# Shaping a minibinder against a glycyl-radical enzyme activating protein

Our target is a glycyl-radical enzyme activating protein.

Target sequence: MENKKGLIFHIIHGSFVDGYGIRTTVFLKGCPLRCLWCCNPEGQKGDPELKYTPAECDSCGRCIPVCPTKAIQLDSVPGKEKPEIDRKLCTDCGKCIEVCYREALAYFGSYIGVDELFDLVKKDEQFYRSSGGGVTIGGGEPTFQPLFTLGLIRKCRENYIHTAVDTCGYTLTSEGFNVLKETDLLLFDLKHMDPVVHRKITGVSNEPILKNLERLNDMGKAIIIRIPLIPGYTDAPQNIKSTAEFLSGLKSVERVDLLAYHQYGSVKYGQLGRVYQLHVQSYTQEQLDDIKDIFEKYGLNVQLGG

Starting binder: MTEIEKSAYLSMANAYAIAKNIGVENLTEDQRKKLKLLFKLLEKKVKNPSEEIKKIMKRVEKII

Predicted starting complex, target first:
Amino acid sequence: MENKKGLIFHIIHGSFVDGYGIRTTVFLKGCPLRCLWCCNPEGQKGDPELKYTPAECDSCGRCIPVCPTKAIQLDSVPGKEKPEIDRKLCTDCGKCIEVCYREALAYFGSYIGVDELFDLVKKDEQFYRSSGGGVTIGGGEPTFQPLFTLGLIRKCRENYIHTAVDTCGYTLTSEGFNVLKETDLLLFDLKHMDPVVHRKITGVSNEPILKNLERLNDMGKAIIIRIPLIPGYTDAPQNIKSTAEFLSGLKSVERVDLLAYHQYGSVKYGQLGRVYQLHVQSYTQEQLDDIKDIFEKYGLNVQLGG
Amino acid sequence: MTEIEKSAYLSMANAYAIAKNIGVENLTEDQRKKLKLLFKLLEKKVKNPSEEIKKIMKRVEKII
Repeated sequence: MENKKGLIFHIIHGSFVDGYGIRTTVFLKGCPLRCLWCCNPEGQKGDPELKYTPAECDSCGRCIPVCPTKAIQLDSVPGKEKPEIDRKLCTDCGKCIEVCYREALAYFGSYIGVDELFDLVKKDEQFYRSSGGGVTIGGGEPTFQPLFTLGLIRKCRENYIHTAVDTCGYTLTSEGFNVLKETDLLLFDLKHMDPVVHRKITGVSNEPILKNLERLNDMGKAIIIRIPLIPGYTDAPQNIKSTAEFLSGLKSVERVDLLAYHQYGSVKYGQLGRVYQLHVQSYTQEQLDDIKDIFEKYGLNVQLGG
Repeated sequence: MTEIEKSAYLSMANAYAIAKNIGVENLTEDQRKKLKLLFKLLEKKVKNPSEEIKKIMKRVEKII
């Protein structure tokens, strides 16, 4: 652990929705969940992944002979063929990236040390000082890289920089829990109260998540709850009511943020050779107001968005 | 665009998309204050904005 390298896929230098004030948000790769609505599919796998953007491709063919598994082939149709990637054969080795001068092939994910990442986020200190902000760590699930995340949290603390963790709450280890315990603010996702439904729509049961949330609440942690509202999946009236009732019993929850569904991540699915399966309509304002009213009737402080 | 300008453009574009998704009428006073402050800070990073950056600045101005 002396090298404390982590795998990140993005940094947003300045956000108004990722906790208090203006924040720099670091996006880590790796997540135990497979949410149907995931906006950061490149954050799910814990390894670098081949990114393919066909629109940037000039069909030069240089990537084909360098692929050790022959995962890259042009179609036999003459003319404007572009490479197709067989993701069953691809090992994400990156040899094709080295010869793609158009950068149609690239990586999602790069390794970085704690000290180097800290130097990058420290450059935004003006944002933090002007706003009461700091560093937010999200992406996939930060507790999936617990020692790296904790290293960054402790470095920020030593330098008087506020930290927040955007988490699904699913961690089964003391190391993962220590990330949640040691950060200053939790942006904690609560997706469905029924454990069977939760497993269907995210791939895991919610029982460890609810246990972790209750522990953090009992420790007096600063918690903002994030509710992803996904039509037909998380917004059943009984689930909304059960969620509001559960949260009304937690003293450390300072706010509930309702995150209305949108399809920002669908391009990234194509770049990973994946199919975005969710086809639902956006909420009307009346629908959002009705849901907000339900949470407010339980005495919760509710906000649309983060 | 310089790396600084690229970063500022992406931050402005991201903030604009999020604000539109929330709905401009639904922004709390705190969210509005943060959005205005963020825009001011990003503008300071860009001394000679490209046409692309001028376009996103114009869009953000309409909502704040």

Every structure here is computed, and every verdict on binding comes from a prediction rather than a measurement.

## The two helices

We begin with Ala17Met/Lys45Leu, which in silico looks like a downgrade from its parent, the best design so far. In the binder's first helix, Ala17 rests on the target's Tyr264 and hydrogen-bonds to it through its backbone, while methionine finds no lasting partner. In the second helix, Leu45 keeps the lysine's contact with target Phe127 but cannot form its salt bridge to Asp124. The whole binder also shifts, so blame is hard to assign. We keep the starting design.

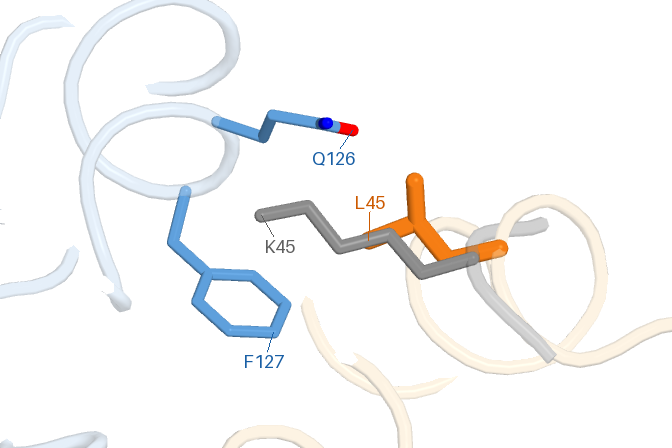
Lys45Leu near target Gln126 and Phe127, with the old binder laid onto the new pose, the old side chain gray, the new one orange and target residues blue. Throughout, dashed lines are the polar contacts of just the one model drawn; some don't hold up in repeat predictions, and the text doesn't count them.

Next comes Ser11Phe/Leu41Ile/Lys45Leu, whose predicted affinity is higher than the parent's. Ser11, in the first helix, offers a hydrogen bond to the backbone of target His13. Phenylalanine instead spreads across the target's His13, Gly14, Ile22, Asp124 and Phe127, bridging strands and a helix. In the binder's second helix, Ile41 adds target Ser130 and Ser131 to its Phe127 contact, and Leu45 lies on Gln126 and Phe127.

The pose shifts again, and binder Ser7 gains a hydrogen bond to target Asp124. Burying more nonpolar surface plausibly pays for the lost salt bridge, though no substitution is tested alone. This variant becomes the parent.

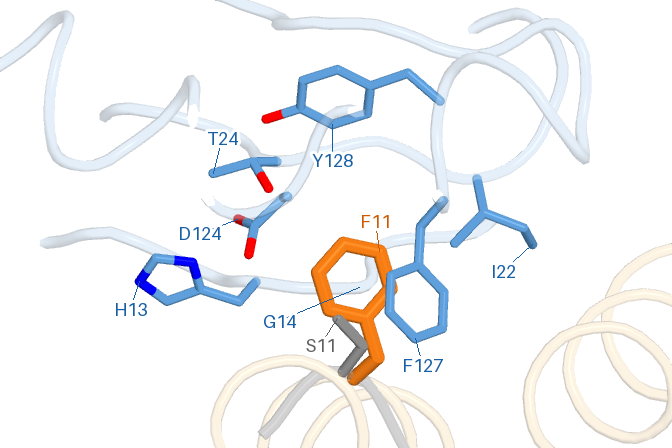
Ser11Phe among target His13, Gly14, Ile22, Asp124 and Phe127, with the old binder laid onto the new pose.

## Along the target's strands and helix

Introduced into this new parent, Asn14Ile/Leu35Ile is a large setback for predicted binding. Asn14, in the first helix, touches target Ile12 and hydrogen-bonds to the backbone of His13. Isoleucine touches both, but has no polar group for that bond. Ile35 still meets target Phe16, as leucine does, while binder Ser7 loses its bond to Asp124. Those missing hydrogen bonds may explain the drop.

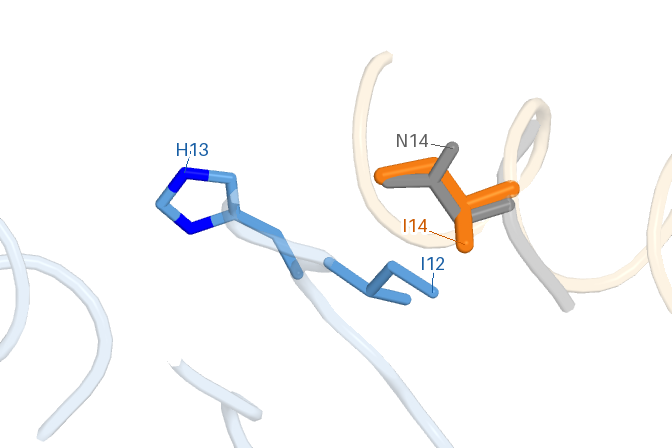
Asn14Ile beside target Ile12 and His13.

Checked computationally, Leu10Phe/Leu37Asn looks like a downgrade. The binder's Leu10 sits against target His13, and Leu37, on the other helix, against Ser131. Phenylalanine only grazes the histidine, and asparagine merely brushes Ser130 and Ser131. So a bigger side chain need not make more contact, and a polar one need not bond to a nearby serine.

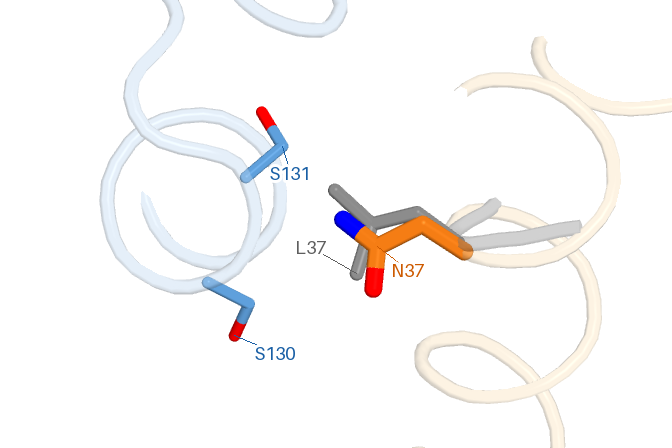
Leu37Asn beside target Ser130 and Ser131.

## Around target Phe16 and Phe127

With Leu27Phe/Gln31Arg, modelled affinity falls below the parent's. Leu27, in the loop between the binder's helices, leans on target Phe16, whereas phenylalanine there makes no steady contact. Arg31, early in the second helix, retains the glutamine's contact with target Val17 and its bond to the Gly306 backbone, but lets go of Phe16. Both substitutions uncover the same ring, which is a likely cost.

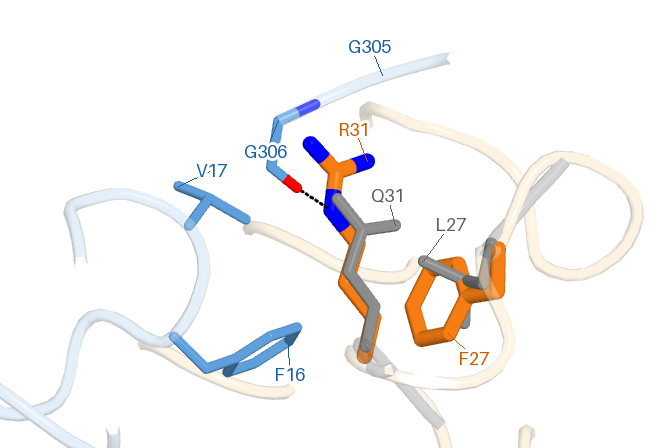
Gln31Arg and Leu27Phe with target Phe16, Val17, Gly305 and Gly306.

Phe11Leu/Asn21Lys is a predicted setback. Leu11 still reaches target His13, Gly14 and Phe127, but falls short of Ile22 and Asp124. Farther along the binder's first helix, Lys21 stays against target Tyr264 without the backbone hydrogen bond seen with asparagine. I suspect leucine underfills the space the ring occupies, though either change could contribute.

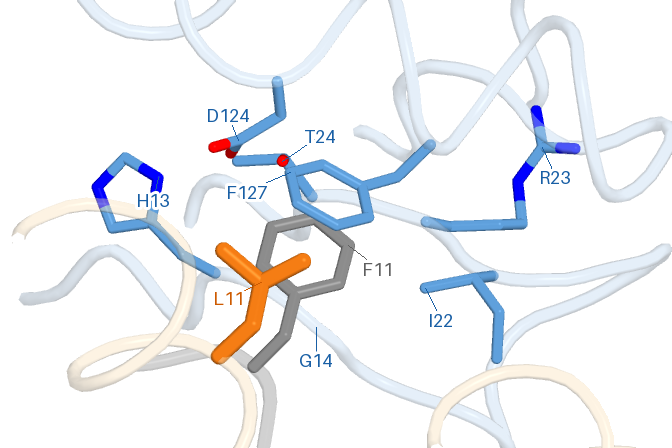
Phe11Leu among target His13, Gly14, Ile22, Asp124 and Phe127.

Now we try Ile18Leu/Ile41Leu, and the calculation points to a downgrade. These substitutions, one in each helix, simply move a branch in the side chain. Yet Leu18 keeps target Ser15 and Phe16 while losing Val17, and Leu41 keeps Ser130 while losing Phe127 and Ser131. Binder Ser7 also drops its hydrogen bond. Shape seems to matter here, even at identical size.

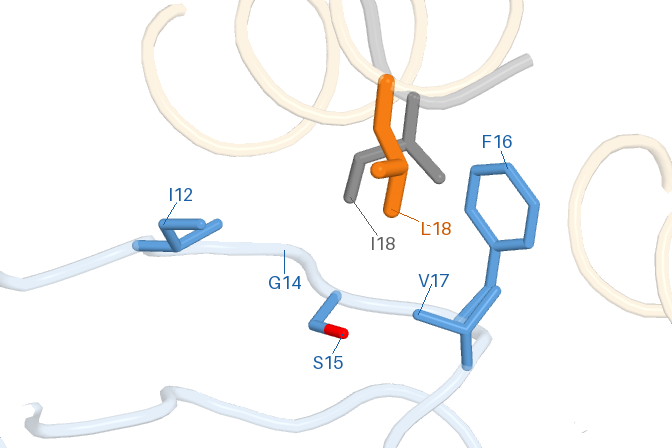
Ile18Leu beside target Ser15, Phe16 and Val17.

The Leu10Asn/Leu38Tyr variant also has a lower expected affinity than the parent. Asn10 stays on target His13. In the binder's second helix, Leu38 spans target Ile22 and Phe127. Tyrosine keeps Ile22, adds Phe16 and hydrogen-bonds to the Gly14 backbone, but abandons Phe127. Perhaps the new bond cannot repay that loss together with a more polar position 10.

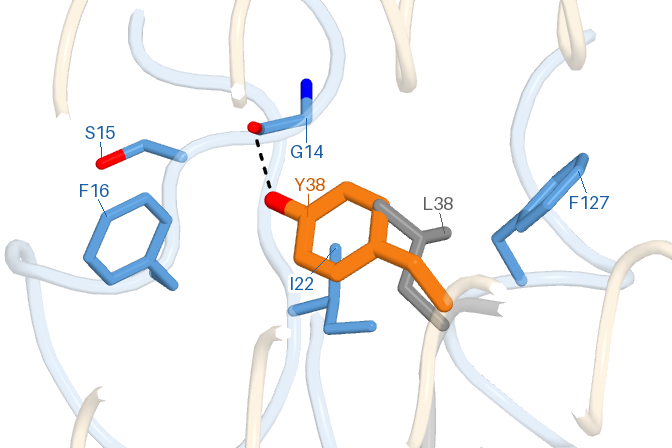
Leu38Tyr among target Gly14, Phe16, Ile22 and Phe127.

Put into the parent, Ala15Asp/Asp30Ala/Leu35Phe is a major setback in the model. Binder positions 15 and 35 touch target Phe16 from opposite helices, both before and after, while position 30 loses only a glancing contact with Gln303. The contacts hardly explain so large a fall. A carboxylate against an aromatic ring could be costly, as could crowding by the new phenylalanine.

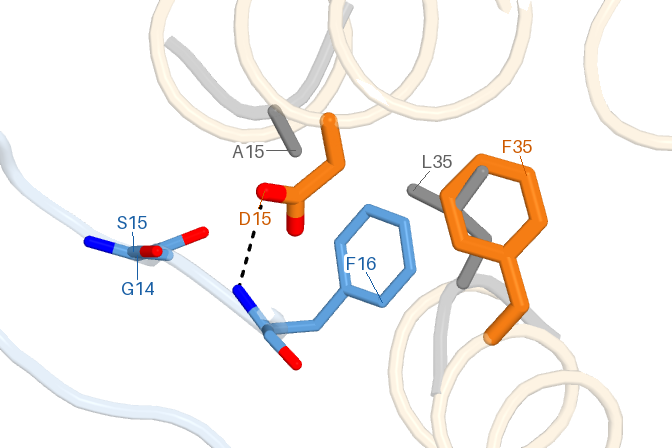
Ala15Asp and Leu35Phe near target Gly14, Ser15 and Phe16.

In silico, Ile18Met/Asn21Asp looks like a wash. Flexible Met18 preserves the isoleucine's contacts with target Ser15, Phe16 and Val17, and extends to Ile12. Asp21 loses the backbone hydrogen bond to target Tyr264 and scarcely touches it. Either both changes matter little or they cancel, and the parent stays.

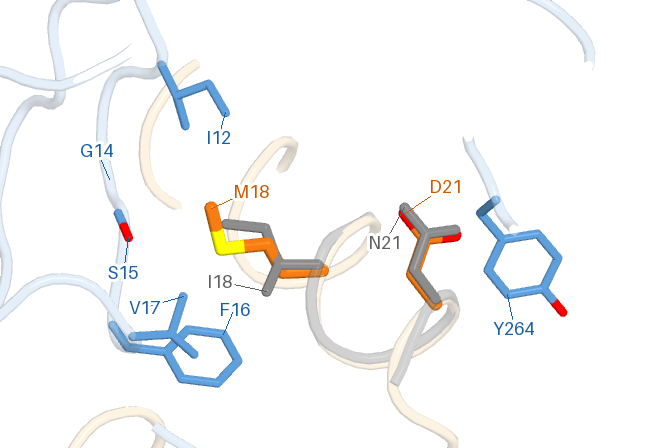
Ile18Met and Asn21Asp with target Ile12, Ser15, Phe16, Val17 and Tyr264.

For Phe11Leu/Ile22Ala/Leu35Tyr, predicted affinity is far below the parent's. Leu11 again misses target Ile22 and Asp124. The binder's own Ile22, in its first helix, lies on target Phe16, while alanine leaves that ring and just grazes Tyr264. Tyr35 keeps contact with Phe16, but binder Ile18 comes away from Ser15, Phe16 and Val17. Loosening two patches at once may account for the size of the drop.

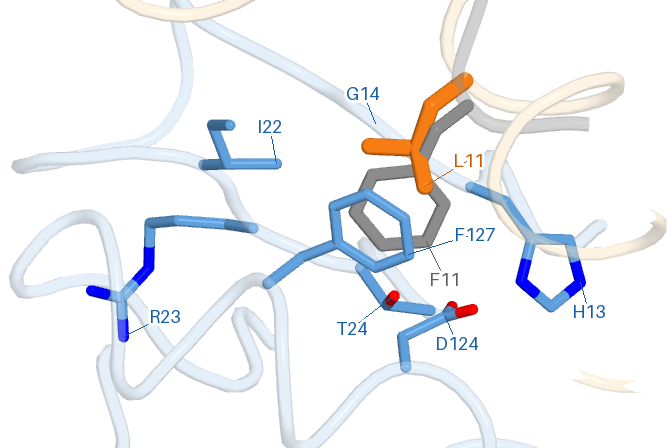
Phe11Leu with target His13, Gly14, Ile22, Asp124 and Phe127.

## Where the first helix meets the target's helix

The combination Ser7Thr/Gln31Arg/Leu38Met is a computed setback. Thr7 keeps the serine's contact with target Phe127 but loses its hydrogen bond to Asp124. Met38 holds target Ile22 and releases Phe127. Arg31 this time stays on Phe16 and adds a bond to the Gly305 backbone, although binder Lys34 loses its bond to the Phe16 backbone. The arginine's extra bond apparently does not offset these losses.

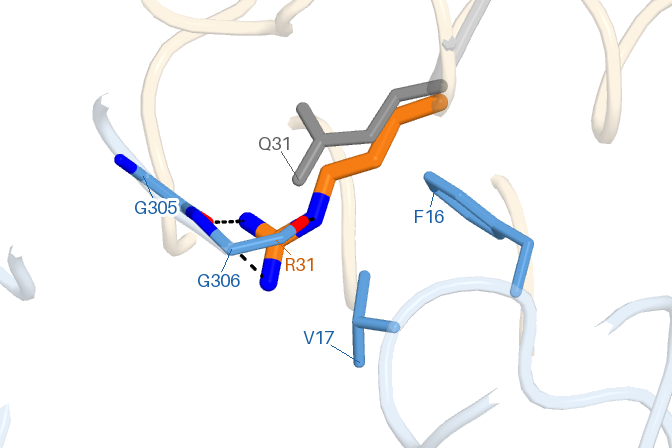
Gln31Arg near target Phe16, Val17, Gly305 and Gly306.

When we model Ser7Ile/Leu42Val, it looks like an upgrade. Ile7 gives up the serine's bond to target Asp124, keeps Phe127 and now packs against Lys123, whose long hydrocarbon stem can suit a nonpolar neighbour. In the second helix, Val42 settles on Phe127, where the parent's leucine has no steady contact.

Better nonpolar packing is a reasonable explanation. However, Leu42 also reaches Phe127 in several variants predicted to be weaker, so that contact alone guarantees nothing. We carry both substitutions forward as the new parent.

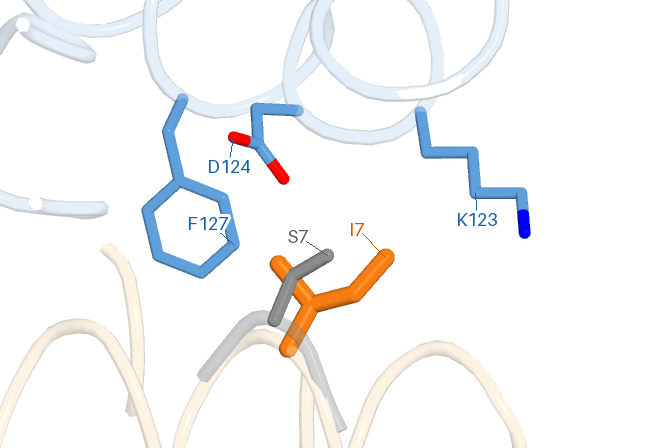
Ser7Ile beside target Lys123, Asp124 and Phe127.

Against that parent, Phe11Leu/Asn14Ser/Ile41Leu has lower predicted affinity. Leu11 once more loses target Ile22 and Asp124. Ser14 preserves the bond to the His13 backbone but no longer reaches Ile12, and Leu41 gives up Ser131. Every variant with Leu11 fares worse, which suggests the ring matters, although that substitution never comes alone.

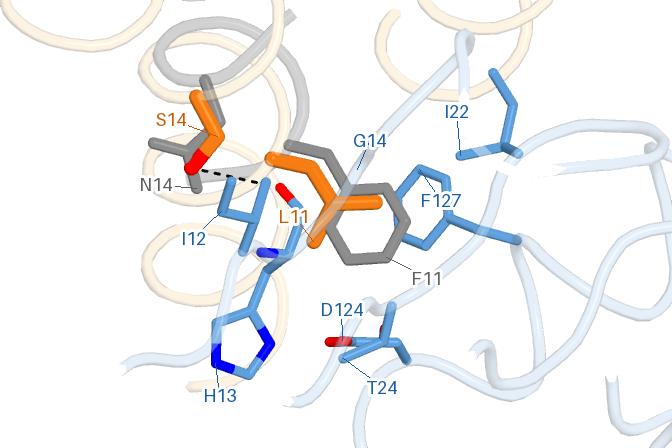
Phe11Leu and Asn14Ser with target Ile12, His13, Gly14, Ile22, Asp124 and Phe127.

Introducing Ile7Phe/Asn21Asp is an expected setback for binding. Phe7 touches target Lys123 but leaves Phe127, and binder Val42 loses Phe127 too. Asp21 keeps the backbone bond to target Tyr264 but not the asparagine's packing. Since Asn21Asp also appears in the neutral variant, suspicion falls mainly on position 7, where a ring may fit less well than isoleucine.

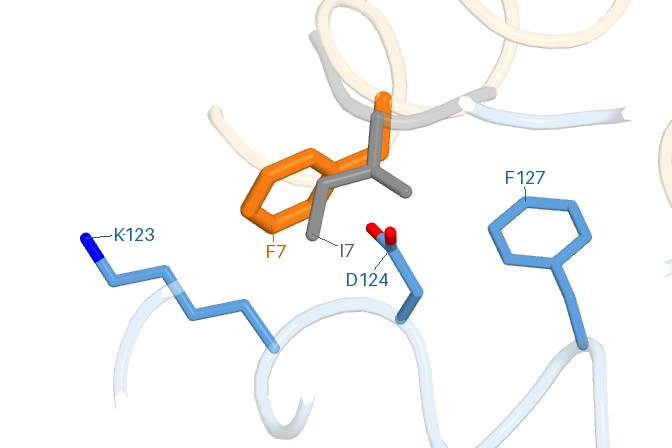
Ile7Phe beside target Lys123, Asp124 and Phe127.

## The whole interface

Our best design therefore carries Ser7Ile/Ser11Phe/Leu41Ile/Leu42Val/Lys45Leu. It is predicted to bind far better than the starting design, with a confidently modelled interface.

Final binder: MTEIEKIAYLFMANAYAIAKNIGVENLTEDQRKKLKLLFKIVEKLVKNPSEEIKKIMKRVEKII

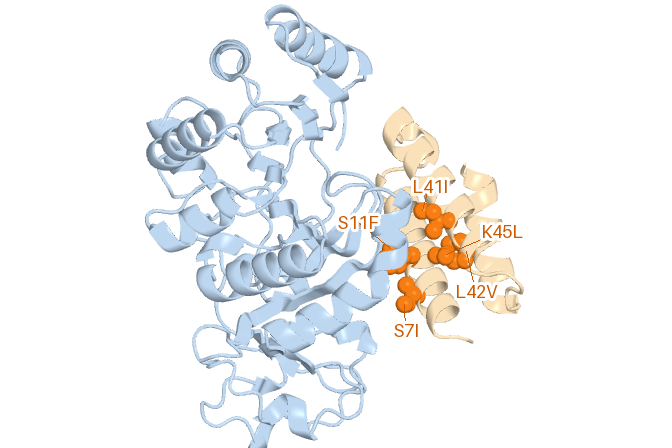
The final complex, with the target pale blue, the binder pale orange and side chains that differ from the start as orange spheres.

So what does this target want? The predictions favor close nonpolar packing around two of its aromatic rings. Target Phe127 is surrounded by the binder's Ile7, Phe11, Leu38, Ile41, Val42 and Leu45, with the ring at position 11 also reaching the target's strands. Target Phe16 is covered by a small Ala15 and aliphatic side chains at binder positions 18, 27 and 35, with methionine apparently tolerated at 18. Leucines at 10 and 37 fill out the edges.

The favored polar side chains bond to the target's backbone: Asn14 to His13, Gln31 to Gly306, and Lys34 to Phe16 and Gly19. Side-chain bonds to target Asp124 appear expendable when good packing replaces them.

Since every substitution is tested in company, the warnings are tentative. The predictions argue against shrinking binder position 11, stripping the polar group from 14, putting a charge at 15, or placing rings at 7, 10, 27, 35 or 38. Above all, they favor side chains shaped to keep the target's Phe16 and Phe127 covered.